Designing an antibody Fv against a DUF3151 domain-containing protein

This site mixes exposed hydrophobic side chains with many carboxylates, spread over helices and loops. A binder has to cover the greasy parts without stripping water from charges it cannot pair. All structures and binding effects here come from computation, not experiment.

The target, from Actinomycetota: MSEERSIGLSSNGPPETVLPPPPEPLTEALAVAVGRDAVASVVAGYPTWSVAWAALGDHGRDDLERYAAYRVGYHRGLDLLRHSGWRGSGYVRWAFEPNRGFLRCLVGLRTAAEAIGEQDETERIDVFIDQLDPGWDRQTNLDANDAGDLS

The starting Fv: VH: QVQLVQSGGGLVQPGGSLRVSCAASGFTLSDAIMDWVRQAPGKGFEWVGRSLRKSLGYTTEYAASVRGRFTISRHTSEDLLYLELNTVKTEDTAVYFCARHHLIKRYGIKTVSGFDIWGQGTMVTVSS VL: DIQMTQSPSSVSASVGDRVIITCRASQGIYKKLAWYQQKPGRAPRLLIYDASKLLSGVPSRFSGRGSGTEFTLTINSLQPEDFATYYCQQYFDLPFTFGGGTKVEIK

The predicted pose of the binder on its target:
């Protein structure tokens, strides 16, 4: 009697969730924020947005700071996924830019969890990522940026 | 053609003041994040400060060595960038460059990197 | 402040040589590092951003690699126009800081 969330089969395949794009003021503030204090100030103004917490996690001073920032961003990302129609299953893919803040938090959390010895969480996250974006090459995509020179 | 053309500078006594100007061509200065970077004779570079773009109110940030003494501002026409050097010290002797922040896209978000366009430099000499 | 240490401070090389310049950060800066070329009496020229990405118009003989605290600039097959001083710069945290430079001289 367990109820797994079913993926509705349609003419277009399994469901795909794309998060709303971050507000332009948030992305503009992040664009110019340099250093941990500046990023933390942006997060204080936009605490519900995973992309802000991903940036703060990137400036974590140790594994616990990174863990905490990515954990919050992951949790806030789950809230936003629910508001976007996600029902616990289906794809949330890196190919769509608005999803990247959430996925960055999830990978960051996985790395931080491993560093502090939280093995069960590390394994859970790996399974979860594989469900969200099957075949995602995390190493290649996180090392490669989008288009470079915008000037 | 994108370029930055500087003017001003010269000799100033310790405790004095002067202004260096920077004009852009080939791009809209008000849309750019602009920095000042200096190079003492025969030495490397030191970041002086920056002015964010118009959409962020031209907010400024300064290196600790110059904070409270130097001011970065924009002309009301929005086509000139200024560096005002006040209460200058002999340690302020350098070639001063204005530079445009290089904007890139990282993970779908615009962000700054280094400096892709530099002015020709303006020599400021602080000597008694 | 993040300290950037370059080595060597100078190198003597011939046209066609491979030149490797190293930059070390005093703390992790991810890939937020730029490389510049400066000729005497001139403004610096941005070559590489994000440690490894060539700016448009920069010859492919320039390459960069590294992350964290260790970075290298490689010039494959040095050309006469490459004799200059090279600087790294971090943009991970304010203040922005630069390496001390590496002068590439003709042997």
């Amino acid at each position: 009697m367990s109820e797994e969330r079913s993926i509705g089969l349609s003419s277009n395949g399994p469901p795909e969730t794309v998060l709303p794009p971050p507000p332009e003021p948030l992305t503009e503030a992040l664009a110019v924020a340099v250093g941990r204090d500046a990023v933390a100030s942006v997060v204080a103004g936009y605490p519900t947005w995973s992309v802000a917490w991903a940036a703060l996690g990137d400036h974590g001073r140790d594994d616990l700071e990174r863990y905490a920032a990515y954990r919050v961003g992951y949790h806030r990302g789950l809230d936003l996924l629910r508001h976007s129609g996600w029902r616990g299953s289906g794809y949330v893919r890196w190919a769509f830019e608005p999803n990247r803040g959430f996925l960055r938090c999830l990978v960051g959390l996985r790395t931080a969890a491993e560093a502090i010895g939280e093995q069960d969480e590390t394994e859970r996250i790996d399974v979860f990522i594989d469900q969200l974006d099957p075949g995602w090459d995390r190493q290649t995509n996180l090392d490669a940026n989008d288009a470079g020179d915008l000037s | 053609q994108v370029q930055l053309v500087q003017s001003g500078g010269g000799l100033v006594q310790p405790g004095g003041s002067l202004r260096v100007s920077c004009a852009a061509s080939g791009f809209t200065l008000s849309d750019a994040i602009m920095d000042w970077v200096r190079q003492a004779p025969g030495k490397g570079f030191e970041w002086v400060g920056r002015s964010l773009r118009k959409s962020l109110g031209y907010t400024t940030e300064y290196a600790a060595s110059v904070r409270g003494r130097f001011t970065i501002s924009r002309h009301t026409s929005e086509d000139l960038l200024y560096l005002e050097l006040n209460t200058v010290k002999t340690e302020d002797t350098a070639v001063y460059f204005c530079a445009r922040h290089h904007l890139i896209k990282r993970y779908g978000i615009k962000t700054v990197s280094g400096f892709d366009i530099w002015g020709q430099g303006t020599m400021v000499t602080v000597s008694s | 402040d993040i300290q950037m240490t370059q080595s060597p401070s100078s190198v003597s090389a011939s046209v066609g040589d491979r030149v490797i310049i190293t930059c070390r950060a005093s703390q992790g800066i991810y890939k937020k590092l730029a490389w510049y070329q400066q000729k005497p009496g001139r403004a610096p020229r941005l070559l590489i951003y994000d440690a490894s990405k060539l700016l448009s118009g920069v010859p492919s003989r320039f390459s960069g690699r590294g992350s964290g605290t260790e970075f290298t600039l490689t010039i494959n097959s040095l050309q006469p126009e490459d004799f200059a001083t090279y600087y790294c710069q971090q943009y991970f945290d304010l203040p922005f800081t630069f390496g001390g430079g590496t002068k590439v001289e003709i042997k």

H: and L: mark the binder's heavy and light chains, each numbered sequentially. Unprefixed residues belong to the target.

Round 1. L:L94V shortens a CDR-L3 leucine that rests against Val34. The replacement is predicted to lower binding relative to the starting design, which remains the current lead. Valine still touches Val34, and new contacts appear elsewhere, but its shorter, branched side chain probably covers this hydrophobic spot less well.

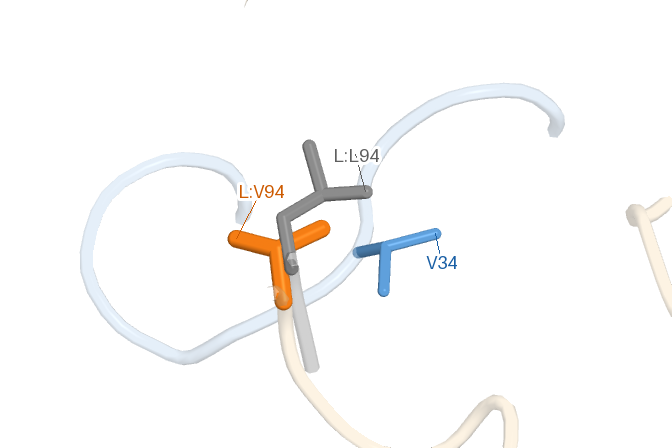
L:L94V beside Val34, with the old side chain gray, the new one orange and target residues blue. Dashes in these pictures mark polar contacts in a single prediction; some don't hold up in repeat predictions, and the text doesn't count them.

Round 2. H:R50Y/H:Y107E replaces a CDR-H2 arginine that hydrogen-bonds to the Val32 backbone, and a CDR-H3 tyrosine that lies against Trp94, Arg104 and Leu142 and bonds to the Leu142 backbone. In the model, this binder badly underperforms the current lead and is dropped. It cannot be placed reliably on the target. Losing the arginine's hydrogen bond or putting a carboxylate among hydrophobic groups could each be responsible.

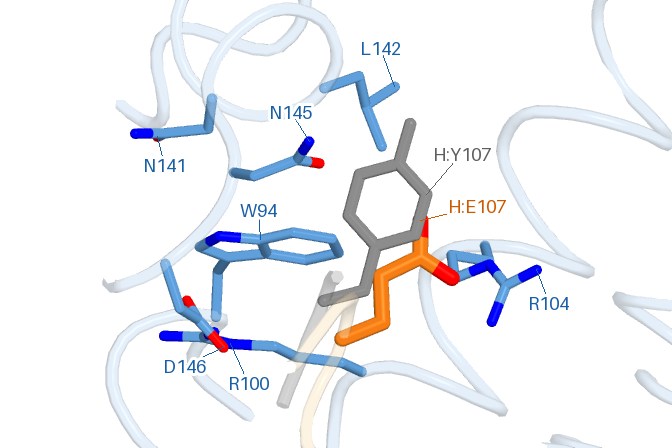
H:Y107E laid onto the earlier design's pose, near Trp94, Arg104 and Leu142.

Round 3. H:R100Q/L:Y91F changes a CDR-H3 arginine that grazes Ser151 and a CDR-L3 tyrosine that grazes Val34. The pair makes computed binding much weaker and is discarded. No trustworthy pose emerges, which such faint contacts do not explain. One or both residues may support the binder's own loops.

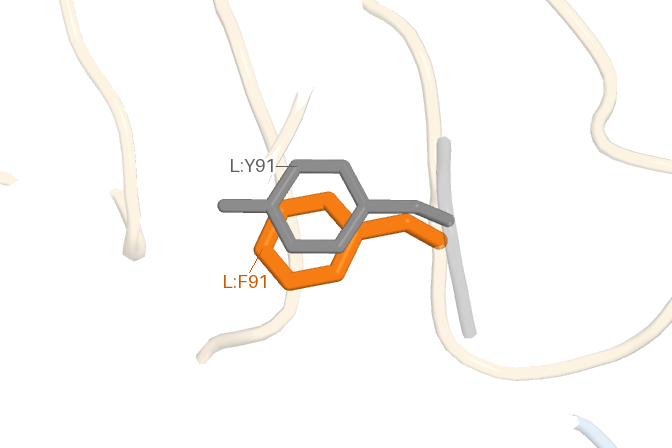
L:Y91F, with no target residue close enough to draw.

Round 4. H:R53Y replaces a CDR-H2 arginine that only brushes Glu28. The variant shows improved predicted binding and becomes the current lead. The tyrosine lies against both Glu28 and Val32, while H:Asp116 loses its hydrogen bond to Ser151. A flat ring probably covers this helix face better than a flexible arginine that made little use of the nearby charge.

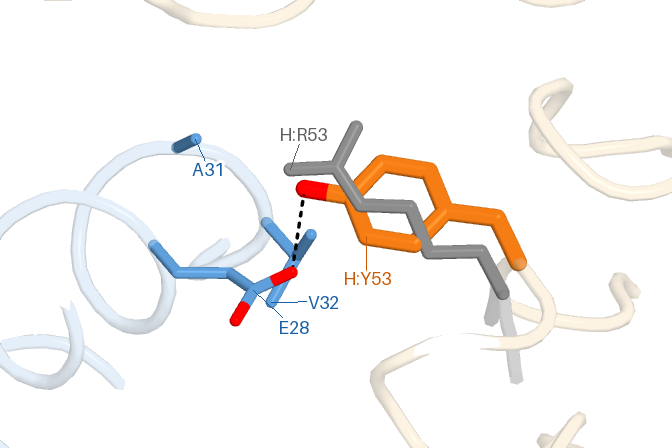
H:R53Y beside Glu28, Ala31 and Val32.

Round 5. L:F96L swaps out a CDR-L3 phenylalanine in contact with Val34. In this model, it leaves the binder worse at binding the target, so the phenylalanine stays. Leucine hardly reaches Val34, and a new hydrogen bond from L:Lys53 to the Ala144 backbone does not make up the difference. Hydrophobicity alone seems insufficient here.

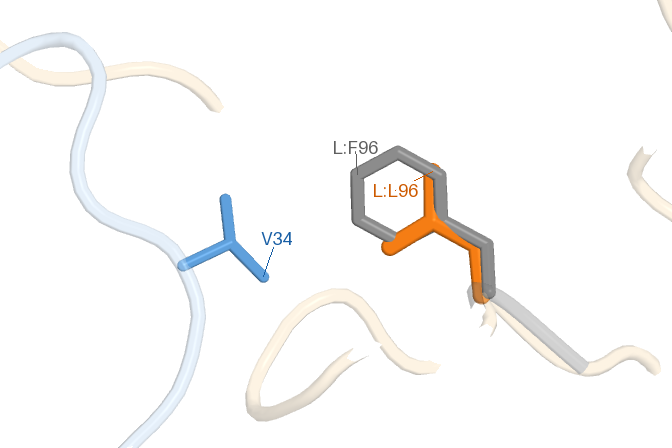
L:F96L beside Val34.

Round 6. H:G108F adds a large ring at a CDR-H3 glycine whose backbone hydrogen-bonds to Asp146. This is expected to lower binding sharply, and it is not kept. The ring meets Glu97 and Arg100, but the Asp146 bond disappears, and H:Tyr107 trades its Leu142 backbone bond for one to Arg104. The loop may need glycine's small size or conformational freedom.

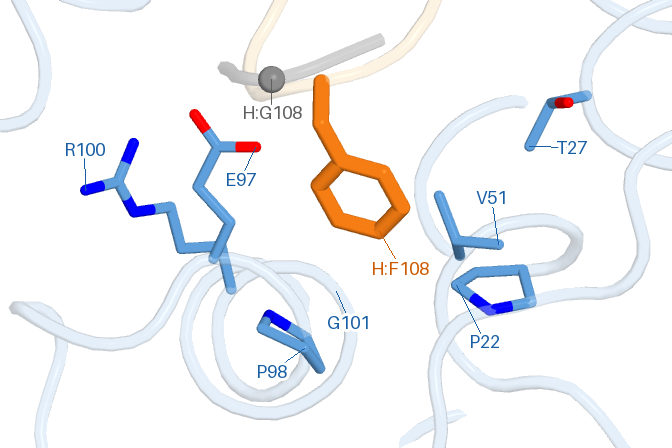
H:G108F near Thr27, Val51, Glu97 and Arg100.

Round 7. H:K110R exchanges a CDR-H3 lysine that touches Ala31 and Leu150 for another long cation. The modelled binder roughly matches the current lead, which stays in place. Arginine keeps the Leu150 contact but not the one with Ala31. Similar reach and charge probably make the two nearly interchangeable.

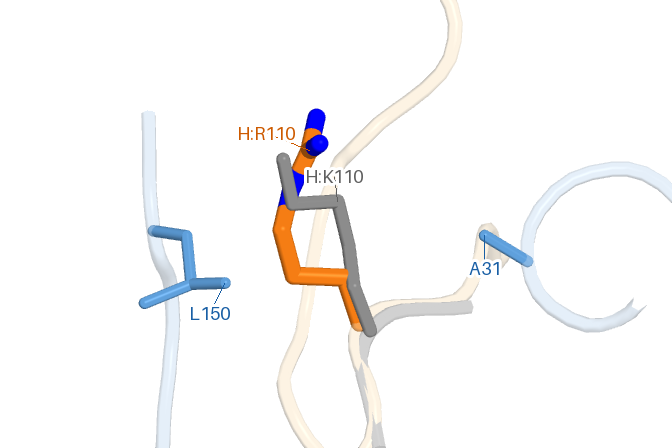
H:K110R beside Ala31 and Leu150.

Round 8. L:F96I returns to the phenylalanine against Val34. It makes predicted binding much weaker and is set aside. Isoleucine holds no lasting contact with the target. Together with the leucine result, this suggests that the position needs the reach and breadth of a ring.

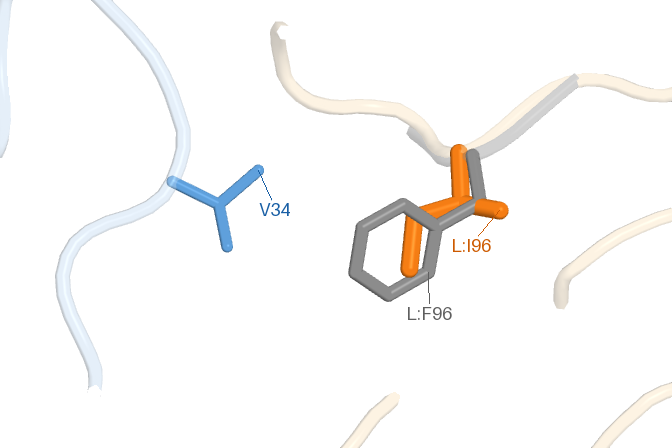
L:F96I with Val34.

Round 9. H:L52R/H:Y53D puts charges into CDR-H2, where the leucine covers Val32 and the tyrosine covers Glu28 and Val32. The variant shows greatly reduced binding in the prediction and is dropped. Its placement on the target is uncertain. Both replacements remove hydrophobic surface, and aspartate might repel Glu28, but their effects cannot be separated.

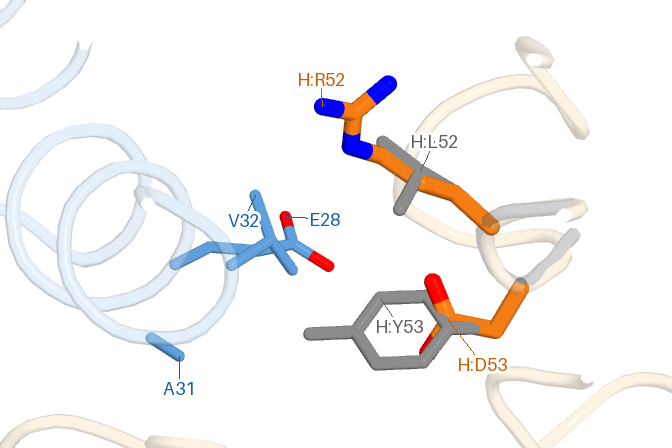
H:L52R/H:Y53D laid onto the earlier design's pose, by Glu28, Ala31 and Val32.

Round 10. H:R106T shortens a CDR-H3 arginine that skims Asn145 and Asp146. In this model, the binder appears no better or worse, so the current lead is unchanged. Threonine just brushes Asp146. Elsewhere, H:Ile109 gains Leu30 and L:Tyr30 gains Asp58, while H:Tyr107 loses its Leu142 backbone bond. The arginine's charge seems to contribute little despite the acid nearby.

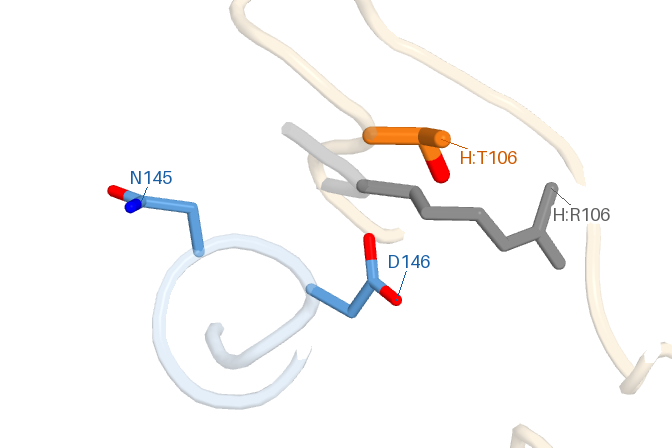
H:R106T near Asn145 and Asp146.

Round 11. H:H101R/H:T111S alters two CDR-H3 residues, a histidine with no persistent target contact and a threonine that grazes Leu30 and Ala31. The pair is predicted to raise binding, and both replacements enter the current lead. The arginine only brushes Val34, and the serine Ala31. H:Lys105 gains a backbone-to-backbone hydrogen bond with Gly148 and L:Tyr30 meets Asp58, while H:Ile33 and H:Tyr53 leave Val32 and H:Ile109 leaves Val51. The loop may settle differently, but these mixed changes give no clear explanation, and neither replacement can be credited alone.

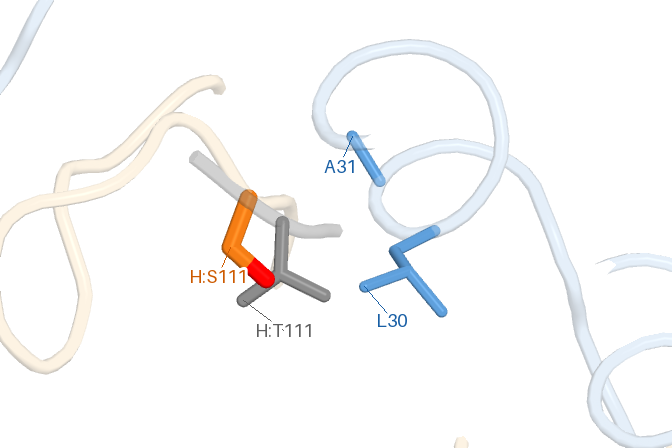
H:T111S beside Leu30 and Ala31.

Round 12. L:Y30T shrinks a CDR-L1 tyrosine that now lies against Asp58. The resulting binder is computed to outbind the current lead and takes its place. Threonine keeps the same contact, so the reason is not evident. A small polar side chain may simply sit more comfortably beside the carboxylate.

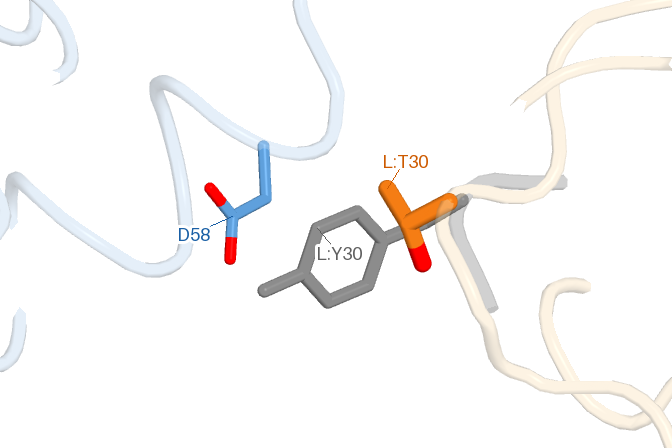
L:Y30T beside Asp58.

Round 13. L:K32Q neutralizes a CDR-L1 lysine at the fringe of His59. It makes modelled binding essentially no different and is not carried forward. Glutamine has no consistent target contact, while L:Lys53 gains a hydrogen bond to the Ala144 backbone. The charge at this position looks dispensable.

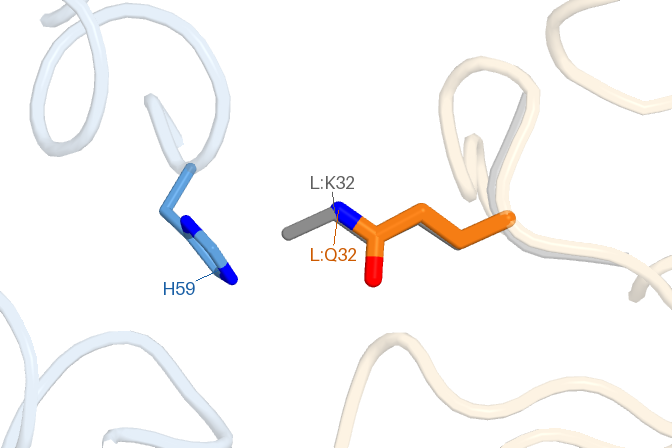
L:K32Q near His59.

Round 14. H:K110S truncates the CDR-H3 lysine, which now only skims Thr27, Glu28 and Ala31. The variant shows much lower predicted binding, so lysine stays. Serine touches Thr27 and bonds to it through the backbone, but the whole pose moves. H:Lys105 switches its salt bridge from Glu97 to Glu24, and the hydrogen bonds from H:Ser55 to Glu28 and H:Leu103 to Leu150 vanish. Since arginine is tolerated, length or positive charge here probably helps maintain the pose.

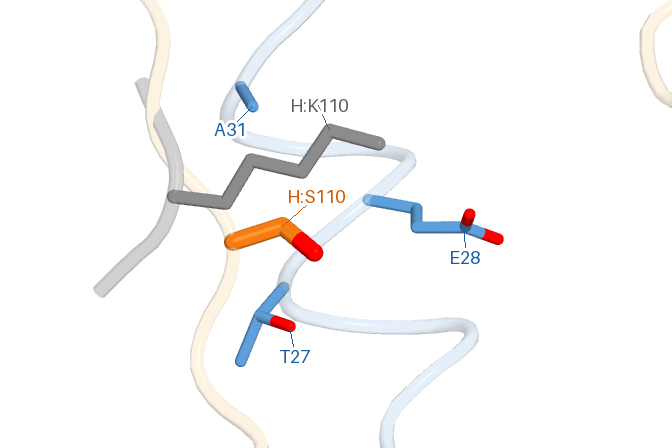
H:K110S beside Thr27, Glu28 and Ala31.

Round 15. H:L103G removes a CDR-H3 side chain that rests on Leu150, at a residue that also pairs with the Leu150 backbone. In this model, the binder ends up far worse at binding, and the replacement is dropped. Glycine makes no stable contact, and the binder shifts, losing the links from H:Arg50 to Val32, H:Lys105 to Glu97 and H:Tyr107 to Trp94. Glycine could form the same backbone bond, so leucine probably both supplies hydrophobic contact and holds the backbone in position.

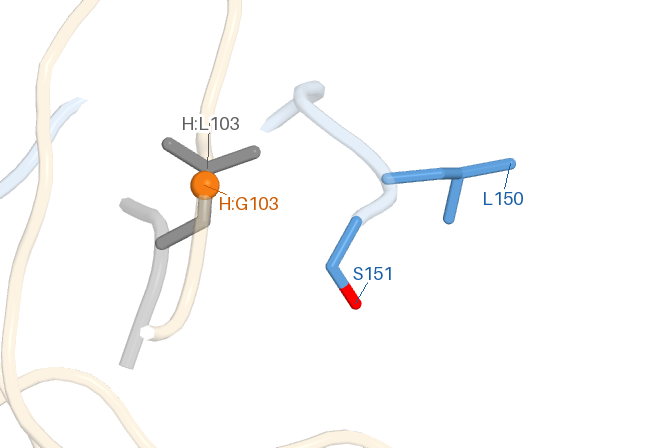
H:L103G near Leu150 and Ser151.

The best design is the one from round 12, carrying H:R53Y/H:H101R/H:T111S/L:Y30T. It has a confidently modelled interface and is predicted to bind far better than the start.

Its sequence: VH: QVQLVQSGGGLVQPGGSLRVSCAASGFTLSDAIMDWVRQAPGKGFEWVGRSLYKSLGYTTEYAASVRGRFTISRHTSEDLLYLELNTVKTEDTAVYFCARRHLIKRYGIKSVSGFDIWGQGTMVTVSS VL: DIQMTQSPSSVSASVGDRVIITCRASQGITKKLAWYQQKPGRAPRLLIYDASKLLSGVPSRFSGRGSGTEFTLTINSLQPEDFATYYCQQYFDLPFTFGGGTKVEIK

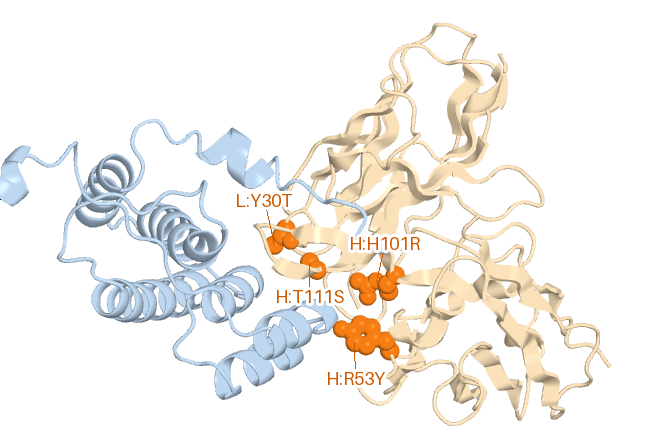
The final complex, with the target pale blue, the binder pale orange and the side chains that differ from the start as orange spheres.

For this target, the predictions favor close hydrophobic cover of Val34 by L:Leu94 and aromatic L:Phe96, and of the Glu28 and Val32 helix face by H:Leu52, H:Tyr53 and H:Leu56. H:Arg50 bonds to the Val32 backbone and H:Ser55 to Glu28. In CDR-H3, they favor leucine at H:103 against Leu150, glycine at H:108, a long cation at H:110, and H:Arg101 with H:Ser111 as a pair. Threonine is preferred over tyrosine at L:30, beside Asp58.

The final model also sets H:Tyr107 against Trp94, Arg104 and Leu142, with salt bridges from H:Lys105 to Glu97 and L:Lys31 to Asp143, though none of these binder positions is tested alone. The predictions argue against smaller side chains around Val34, bulk at H:108, truncation at H:103 or H:110, and charging H:52 and H:53 together. Even a residue with little target contact deserves care, since it may help hold the pose.